# Swaps in a minibinder against a Bacteroidota acyltransferase

The target is an acyltransferase from Bacteroidota.

Target sequence: MSRFTSIINKLRIKKQDYSVRYYSALTYLFARIYGIKLGKNVMFFKFTTFFMQEGSRIEIGDNVQFRSGVVTNLFGLNHRCVISTHRPGAHIKIGKGSGMSGSTIGCATSIELGENVMVGANTVITDFDWHSMDPYDRNGGEILSRPVKIEDRVWIGANCLVLKGVTIGENTVVGAGSVVSSSLPANMICAGNPCKPIKPLKTTYGA

Starting binder: MLSREEALRIARRVILEEFPFIVRGDPERLERELRVERVISEFPDLYIVVVRFDGRRYHFGFHRDPEGELSLAQAAFPSR

A model of the two together, with the target as the first chain:
């Protein structure tokens, strides 16, 4: 390895460190002004947009990572991460060690991600219908919401949709491109539209 | 540096594009009645623009990229 290559790599690492520190500092400032609870060592690769309704709560645990730049995830991102609350009393909680890449959370009641949850690129998690199901009253009718819970160590693949009222059991893997409209058991590989359990997850722990 | 005129223009655009529910189907009212209450520039590239419309205050965090383009980074909607 040439001395020039080593110097260039050190400069790239330093530039990346400053970039993450820069976006994180700005995001911590916004969070402090508007009361978003950020844990320690939350890292923002480019901006994550927080849209916060008054009277709602957003809580992010320690060591959570948000990857929002087009080149911050080699899978490819269509947009930055967006974390939004849409009603007073809405609560988003993301447990420690979890991560998102260009993903959206839209919350009207409650969305909870456990610890070490991975949310793949361009995935949407939402707990409400956004509009009324009544075709004659789309904007004024009852808009249904039901809590969503993603338990510990779940991995949701890229381009998934997780809908209201869903609980995804711990350790489960959701295949890319899935539509999760019903709760999924723990320790499974699941996929499809509608998303269904396919087979048990093999782990080295249970060998 | 973000002028009051620039702040008004980008806030109007963002409301129409990202938060159209604020205007409730009357975008011309937005043009007449949207007011910039304050521009907060604590960092060189981040601007918090506080606007008032229809008796409510909206807070937008804008980021200016190296090419000089402003984009929405953050939003908060206090009730007053």
């Amino acid at each position: 390895m040439s001395r020039f290559t080593s110097i260039i790599n050190k400069l790239r690492i330093k530039k990346q460190d400053y970039s993450v520190r820069y976006y994180s500092a700005l995001t911590y400032l916004f969070a402090r002004i508007y009361g978003i609870k950020l844990g320690k060592n939350v890292m923002f690769f480019k901006f994550t947009t927080f849209f916060m309704q008054e009277g709602s709560r957003i809580e992010i645990g320690d060591n959570v990572q948000f990857r929002s730049g087009v080149v911050t995830n080699l899978f490819g991102l269509n947009h930055r991460c967006v974390i939004s609350t849409h009603r007073p009393g809405a609560h988003i909680k993301i447990g420690k060690g979890s991560g998102m890449s260009g993903s959206t959370i839209g919350c009207a009641t409650s969305i909870e991600l456990g610890e070490n949850v991975m949310v793949g690129a361009n995935t949407v998690i939402t707990d409400f219908d956004w509009h009324s199901m009544d075709p004659y009253d789309r904007n004024g009718g009852e808009i249904l919401s039901r809590p969503v819970k993603i338990e510990d160590r779940v991995w949701i693949g890229a381009n998934c949709l997780v809908l209201k009222g869903v609980t995804i059991g711990e350790n489960t893997v959701v295949g890319a491109g899935s539509v999760v409209s019903s709760s999924l058991p723990a320790n499974m590989i699941c996929a499809g539209n509608p998303c269904k359990p396919i087979k048990p997850l093999k782990t080295t722990y249970g060998a | 540096m973000l002028s009051r005129e620039e702040a008004l223009r980008i806030a109007r655009r963002v409301i129409l594009e990202e938060f159209p529910f604020i205007v409730r189907g009357d975008p011309e009212r937005l043009e007449r009645e949207l007011r910039v209450e304050r521009v907060i520039s604590e960092f060189p590239d981040l601007y918090i623009v506080v606007v008032r419309f229809d008796g409510r205050r909206y807070h937008f965090g804008f980021h200016r990229d190296p090419e000089g383009e402003l984009s929405l980074a953050q939003a908060a909607f206090p009730s007053r």

All structures and outcomes here are model predictions, untested by experiment.

## Isoleucine in place of Leu46, serine in place of Ala75

If these swaps are introduced into the binder, the predicted verdict for binding is impairment. In the starting design, which remains the incumbent, Leu46 rests against target Leu26 and Ala75 pairs its backbone with target Phe50 and Met52. The variant cannot be placed reliably, so contacts offer no explanation.

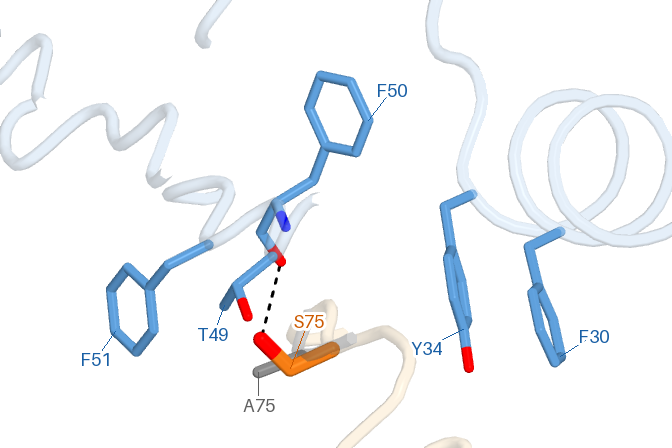
Serine (orange) in place of Ala75 (gray), with target Thr49, Phe50 and Phe51 in blue. These views use one predicted model apiece and draw its polar contacts as dashes; the discussion ignores those that don't recur across predictions.

## Asparagine in place of Gln74, arginine in place of Ala76

Set against the incumbent, this variant is far superior in predicted binding, and both swaps carry forward. Gln74 touches target Phe30 and hydrogen-bonds to the target backbone. The shorter asparagine nestles among target Phe30, Tyr34 and Phe50, bonding to Tyr34 instead. Arg76, like alanine, lies against that tyrosine, and binder Gly61 gains a backbone bond to it. A closer fit around target Tyr34 may explain the gain, though neither swap is isolated.

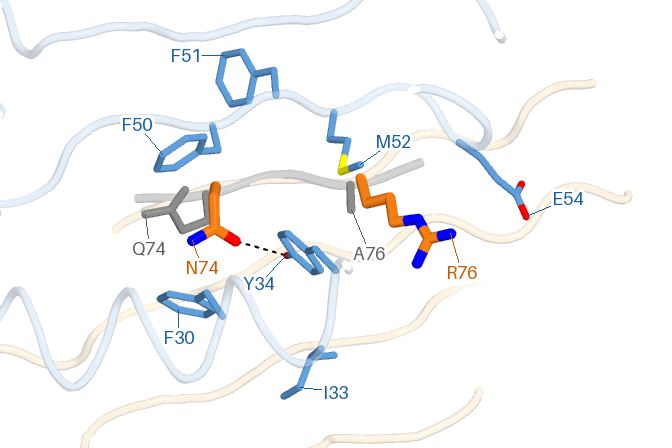
Asparagine in place of Gln74 and arginine in place of Ala76, with target Phe30, Tyr34 and Phe50.

## Arginine in place of Asp45, proline in place of Arg76

In the model, this variant looks like a far worse binder than the incumbent. Asp45 normally hydrogen-bonds to target Tyr22 and Arg76 meets target Tyr34, but now no dependable complex emerges. Proline lacks a backbone NH and may distort the strand that pairs with the target, though the new arginine could also contribute.

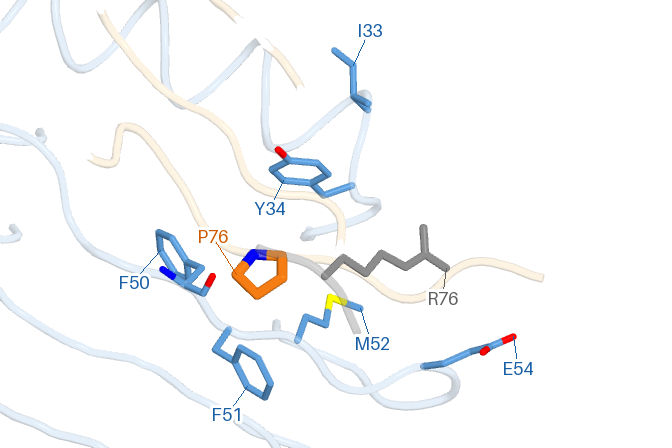
Proline in place of Arg76, with target Tyr34 and Met52.

## Phenylalanine in place of Glu42, arginine in place of Gly61

For these swaps, the model expects binding to fall sharply. Glu42 has no consistent partner in the incumbent, while the Gly61 backbone bonds to target Tyr34. Such a close approach may leave no room for arginine, but the variant's placement is too uncertain to tell.

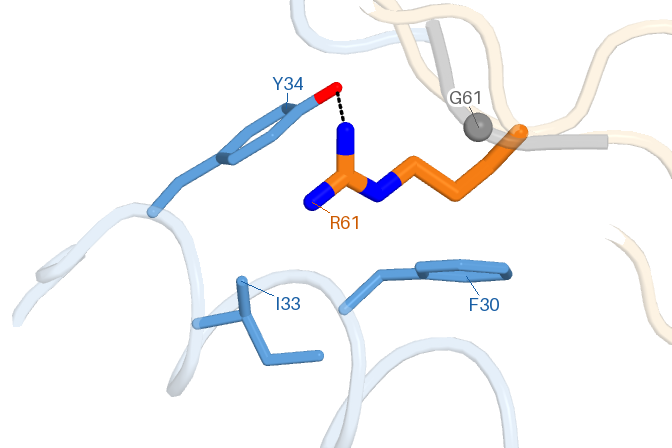
Arginine in place of Gly61, with target Phe30, Ile33 and Tyr34.

## Phenylalanine in place of Leu72

If this swap is introduced, predicted binding is impaired. The backbone bond to target Arg80 survives, but binder positions 72 and 75 both lose their packing against target Phe51. The rigid ring seems to fit these surroundings less well than leucine.

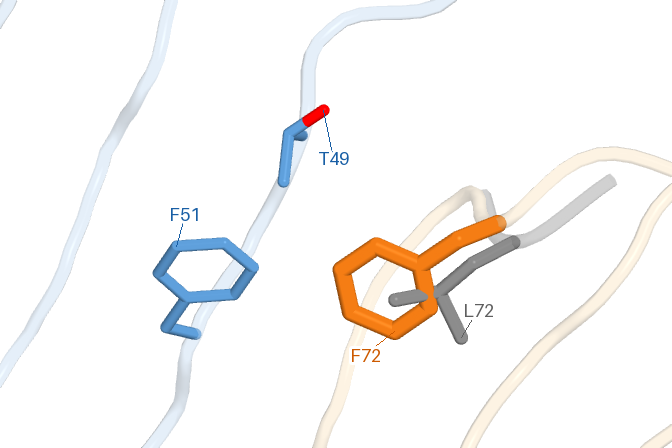
Phenylalanine in place of Leu72, with target Thr49 and Phe51.

## Aspartate in place of Glu42, methionine in place of Phe77

Compared with the incumbent, this variant is about level in computed binding and is not kept. Binder position 42 still has no regular partner. Met77 preserves backbone pairing with target Met52 and Glu54, and leans on target Gln53 instead of Phe51, possibly an even trade.

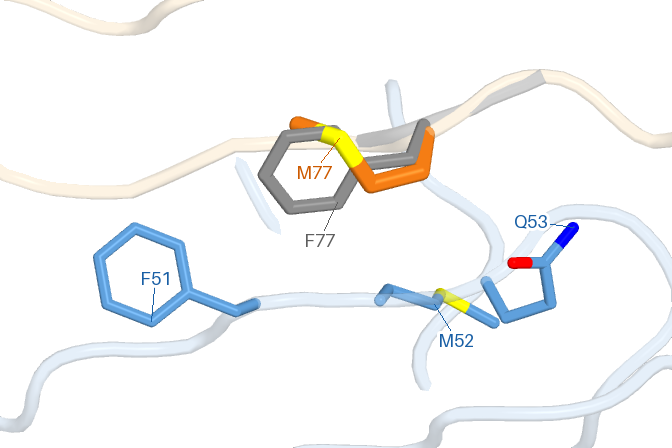
Methionine in place of Phe77, with target Phe51, Met52 and Gln53.

## Methionine in place of His63, threonine in place of Ser71

As modelled, this looks like a much worse binder than the incumbent. His63 hydrogen-bonds to target Tyr22 and sits against target Phe47, whereas Ser71 makes no lasting contact. The variant has no trustworthy arrangement to inspect, but methionine's inability to replace that bond is a plausible cause.

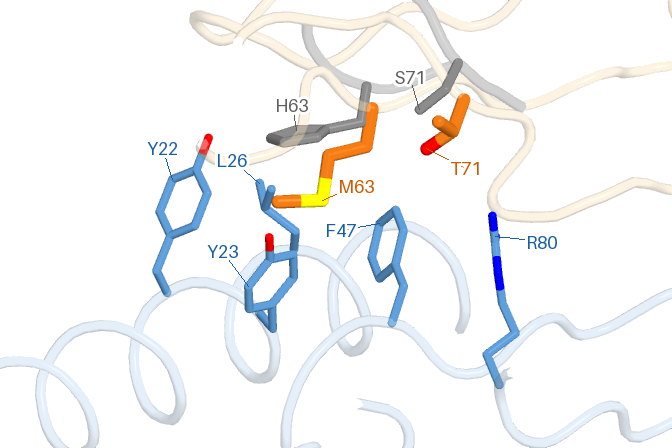
Methionine in place of His63 and threonine in place of Ser71, with target Tyr22, Phe47 and Arg80.

## Methionine in place of Leu46, valine in place of Ala73

Here the model expects binding to rise, and both swaps join the incumbent. Met46 covers the same helical patch as leucine: target Leu26, Leu29 and Phe30. Val73 retains alanine's contacts with target Phe30 and Phe47 and adds a backbone bond to target Thr49. Methionine's flexibility and valine's preference for strands may each improve the fit.

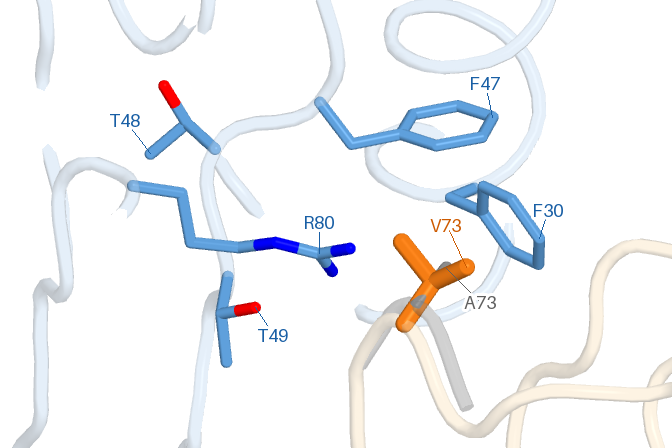
Valine in place of Ala73, with target Phe30, Phe47 and Thr49.

## Glutamate in place of His63, aspartate in place of Asn74

With these swaps, the predicted verdict is severe impairment. His63 and Asn74 hydrogen-bond to target Tyr22 and Tyr34 respectively, amid aromatic rings. Burying negative charges there is probably costly, although the model cannot settle on a complex that would show this.

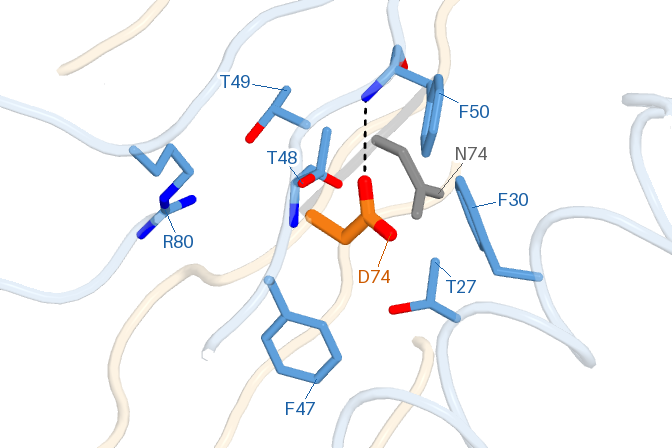
Aspartate in place of Asn74, with target Phe30, Phe47 and Phe50.

## Phenylalanine in place of Leu72, alongside Met46 and Val73

Set against the updated incumbent, this variant is indistinguishable in predicted binding, so Leu72 stays. This time the ring keeps contact with target Phe51, and the backbone bonds to target Arg80. Preserving that packing may be why the earlier penalty disappears.

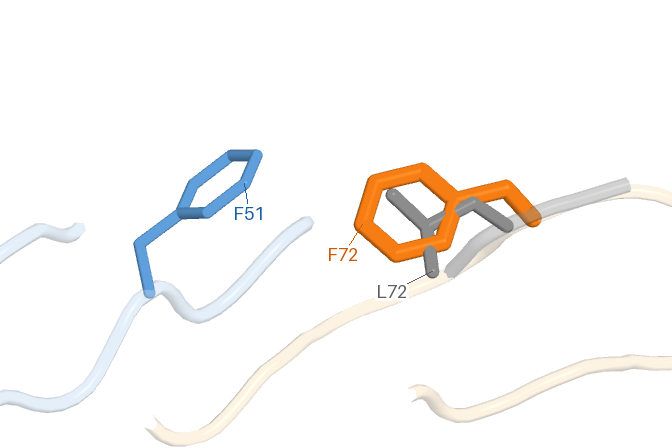
Phenylalanine in place of Leu72, with target Phe51.

## Serine in place of Phe43

This variant looks like a better binder in the model and becomes the incumbent. Phe43 presses on target Leu29, while serine only grazes target Leu26 and Leu29. Nearby, binder Asp45 gains packing against target Tyr22. A small polar residue may let this loop settle more favorably.

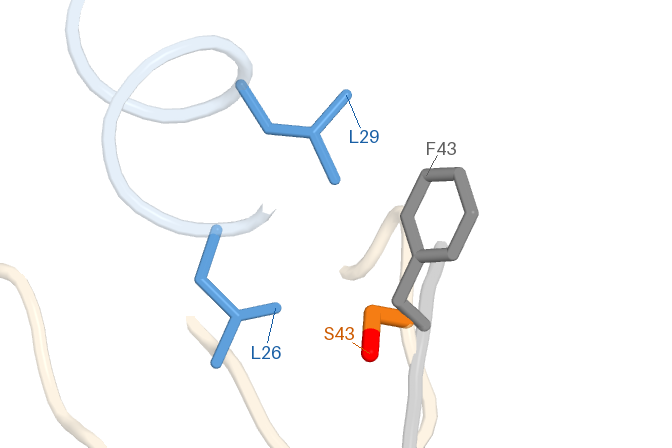
Serine in place of Phe43, with target Leu26 and Leu29.

## Serine in place of Asn74, leucine in place of Phe77

For this pair, binding is expected to fall. Ser74 still hydrogen-bonds to target Tyr34, but loses the backbone bond to it and no longer reaches target Phe30. Leu77 keeps the strand pairing yet gives up target Phe51. Reduced aromatic packing at either site could account for the decline.

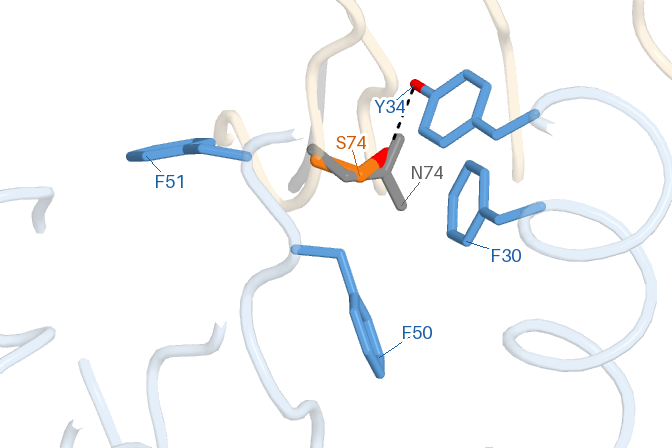
Serine in place of Asn74, with target Phe30, Tyr34 and Phe50.

## Leucine in place of His63, valine in place of Asn74

If both swaps are made, computed binding is greatly impaired. The new side chains still find hydrophobic partners, but cannot hydrogen-bond to target Tyr22 and Tyr34. Binder Asp45 also loses its bond to target Tyr22, and binder Glu42 the salt bridge it now makes with target Arg32. Packing alone seems a poor substitute for these polar contacts.

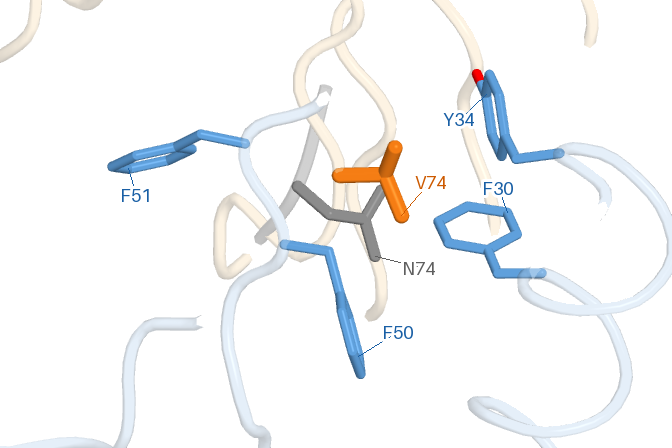
Valine in place of Asn74, with target Phe30, Tyr34 and Phe50.

## Glycine in place of Asp45, leucine in place of His63

Against the incumbent, this variant's predicted binding is far inferior. The swaps remove the side chains that hydrogen-bond to target Tyr22. Losing that anchor is a reasonable explanation, though no reliable structure confirms it.

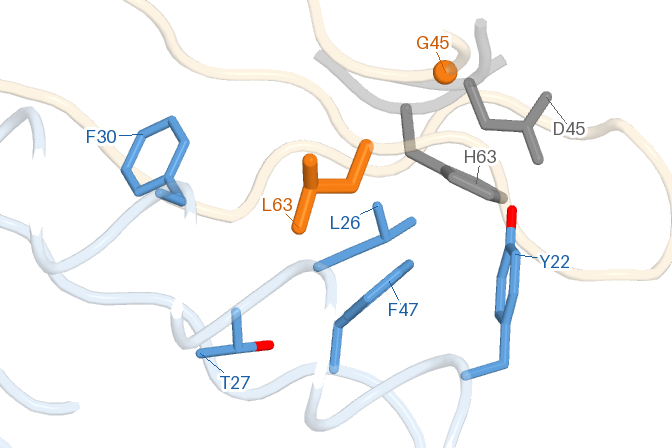
Glycine in place of Asp45 and leucine in place of His63, with target Tyr22, Leu26 and Phe47.

## Threonine in place of Phe77

The modelled variant looks like a worse binder than the incumbent. Strand pairing persists, but contact with target Phe51 goes, as does the backbone bond from binder Ser79 to target Glu54. Unlike methionine, threonine finds no replacement packing, perhaps because it is too short.

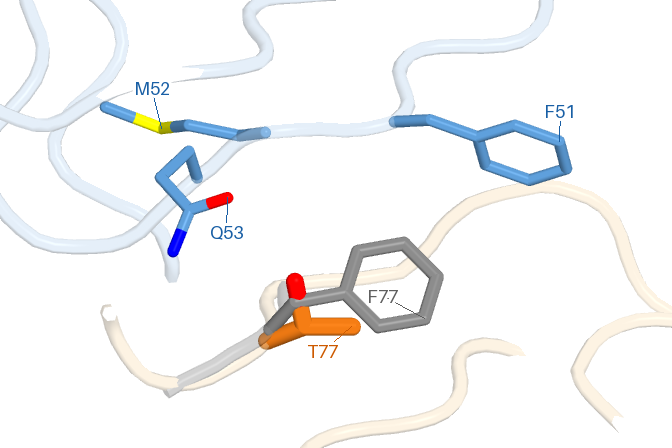
Threonine in place of Phe77, with target Phe51, Met52 and Gln53.

## Histidine in place of Pro78

For this swap, the model expects binding to fall. Proline's backbone bond to target Gln53 gives way to hydrogen bonding and packing with target Glu54, while binder Leu72 loses target Phe51. Proline's rigidity may help align the adjoining strand, but the contacts alone do not settle this.

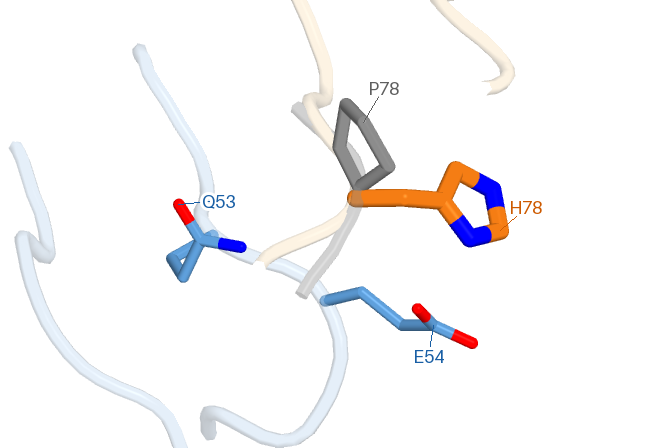
Histidine in place of Pro78, with target Gln53 and Glu54.

## Tryptophan in place of Asp45, serine in place of Ala75

With these swaps introduced, the predicted verdict is impairment. Trp45 touches target Tyr22 without aspartate's hydrogen bond. Ser75 maintains backbone pairing, but both it and binder Leu72 lose contact with target Phe51. Either the missing bond or the weaker packing could be responsible.

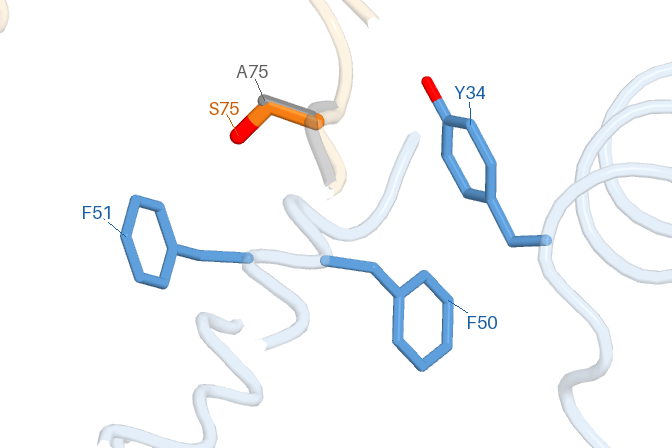
Serine in place of Ala75, with target Tyr34, Phe50 and Phe51.

## Threonine in place of Ile48, glutamine in place of Arg76

Set beside the incumbent, this variant is far inferior in computed binding. Ile48 fits against target Phe30, Ile33 and Tyr34, whereas the smaller, more polar threonine only skims the patch. Gln76 keeps arginine's packing but loses its bond to the backbone of target Tyr34, and the salt bridge to target Arg32 also disappears. Together the swaps appear to loosen the hold on the target helix.

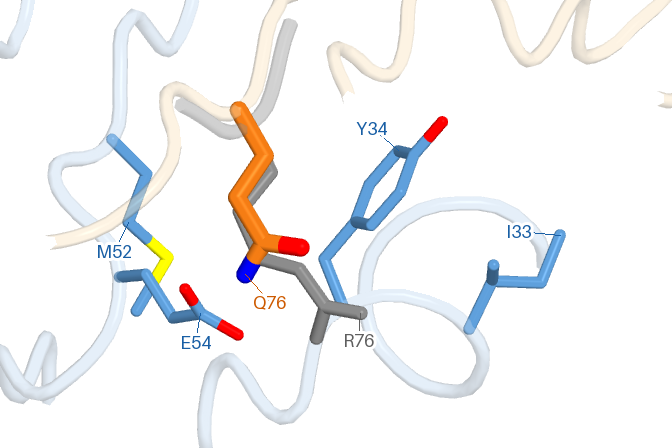
Glutamine in place of Arg76, with target Ile33, Tyr34 and Met52.

## The final design

The best design overall carries Ser43, Met46, Val73, Asn74 and Arg76. It is predicted to bind far better than the start, with a confidently modelled interface.

Final binder: MLSREEALRIARRVILEEFPFIVRGDPERLERELRVERVISESPDMYIVVVRFDGRRYHFGFHRDPEGELSLVNARFPSR

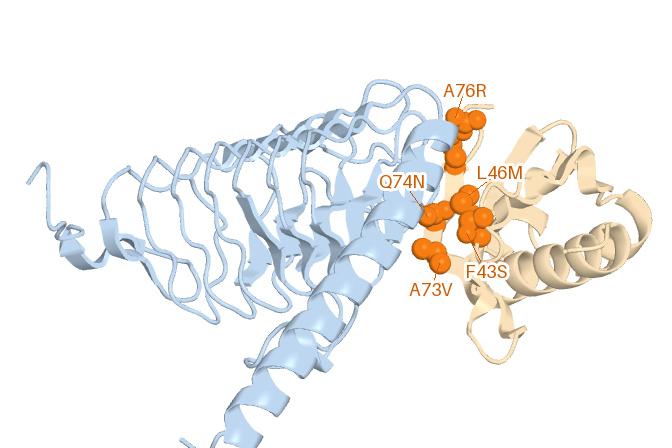
The final complex, with the target pale blue, the binder pale orange and side chains that differ from the start as orange spheres.

## What this target wants

The predictions favor a binder strand whose backbone, at positions 75 and 77, pairs with target Phe50, Met52 and Glu54. Pairing persists in several weaker variants, so side chains seem to matter too: binder Leu72, Ala75 and Phe77 provide nonpolar cover for target Phe51. Against the target helix, the model prefers sizeable hydrophobic residues, binder Met46 and Ile48, together with Val73 against target Phe47 and a small serine at loop position 43.

The target's tyrosines appear to need polar partners. Binder Asn74 and Arg76, with the Gly61 backbone, engage target Tyr34, while binder Asp45 and His63 hold target Tyr22.

In the binder, single swaps argue against threonine at 77 and histidine at 78, and show no benefit from phenylalanine at 72. Paired swaps, where blame is less certain, suggest avoiding acidic or purely hydrophobic residues at 63 and 74, loss of aspartate at 45, bulk at 61, proline at 76, and small polar residues at 48 and 75.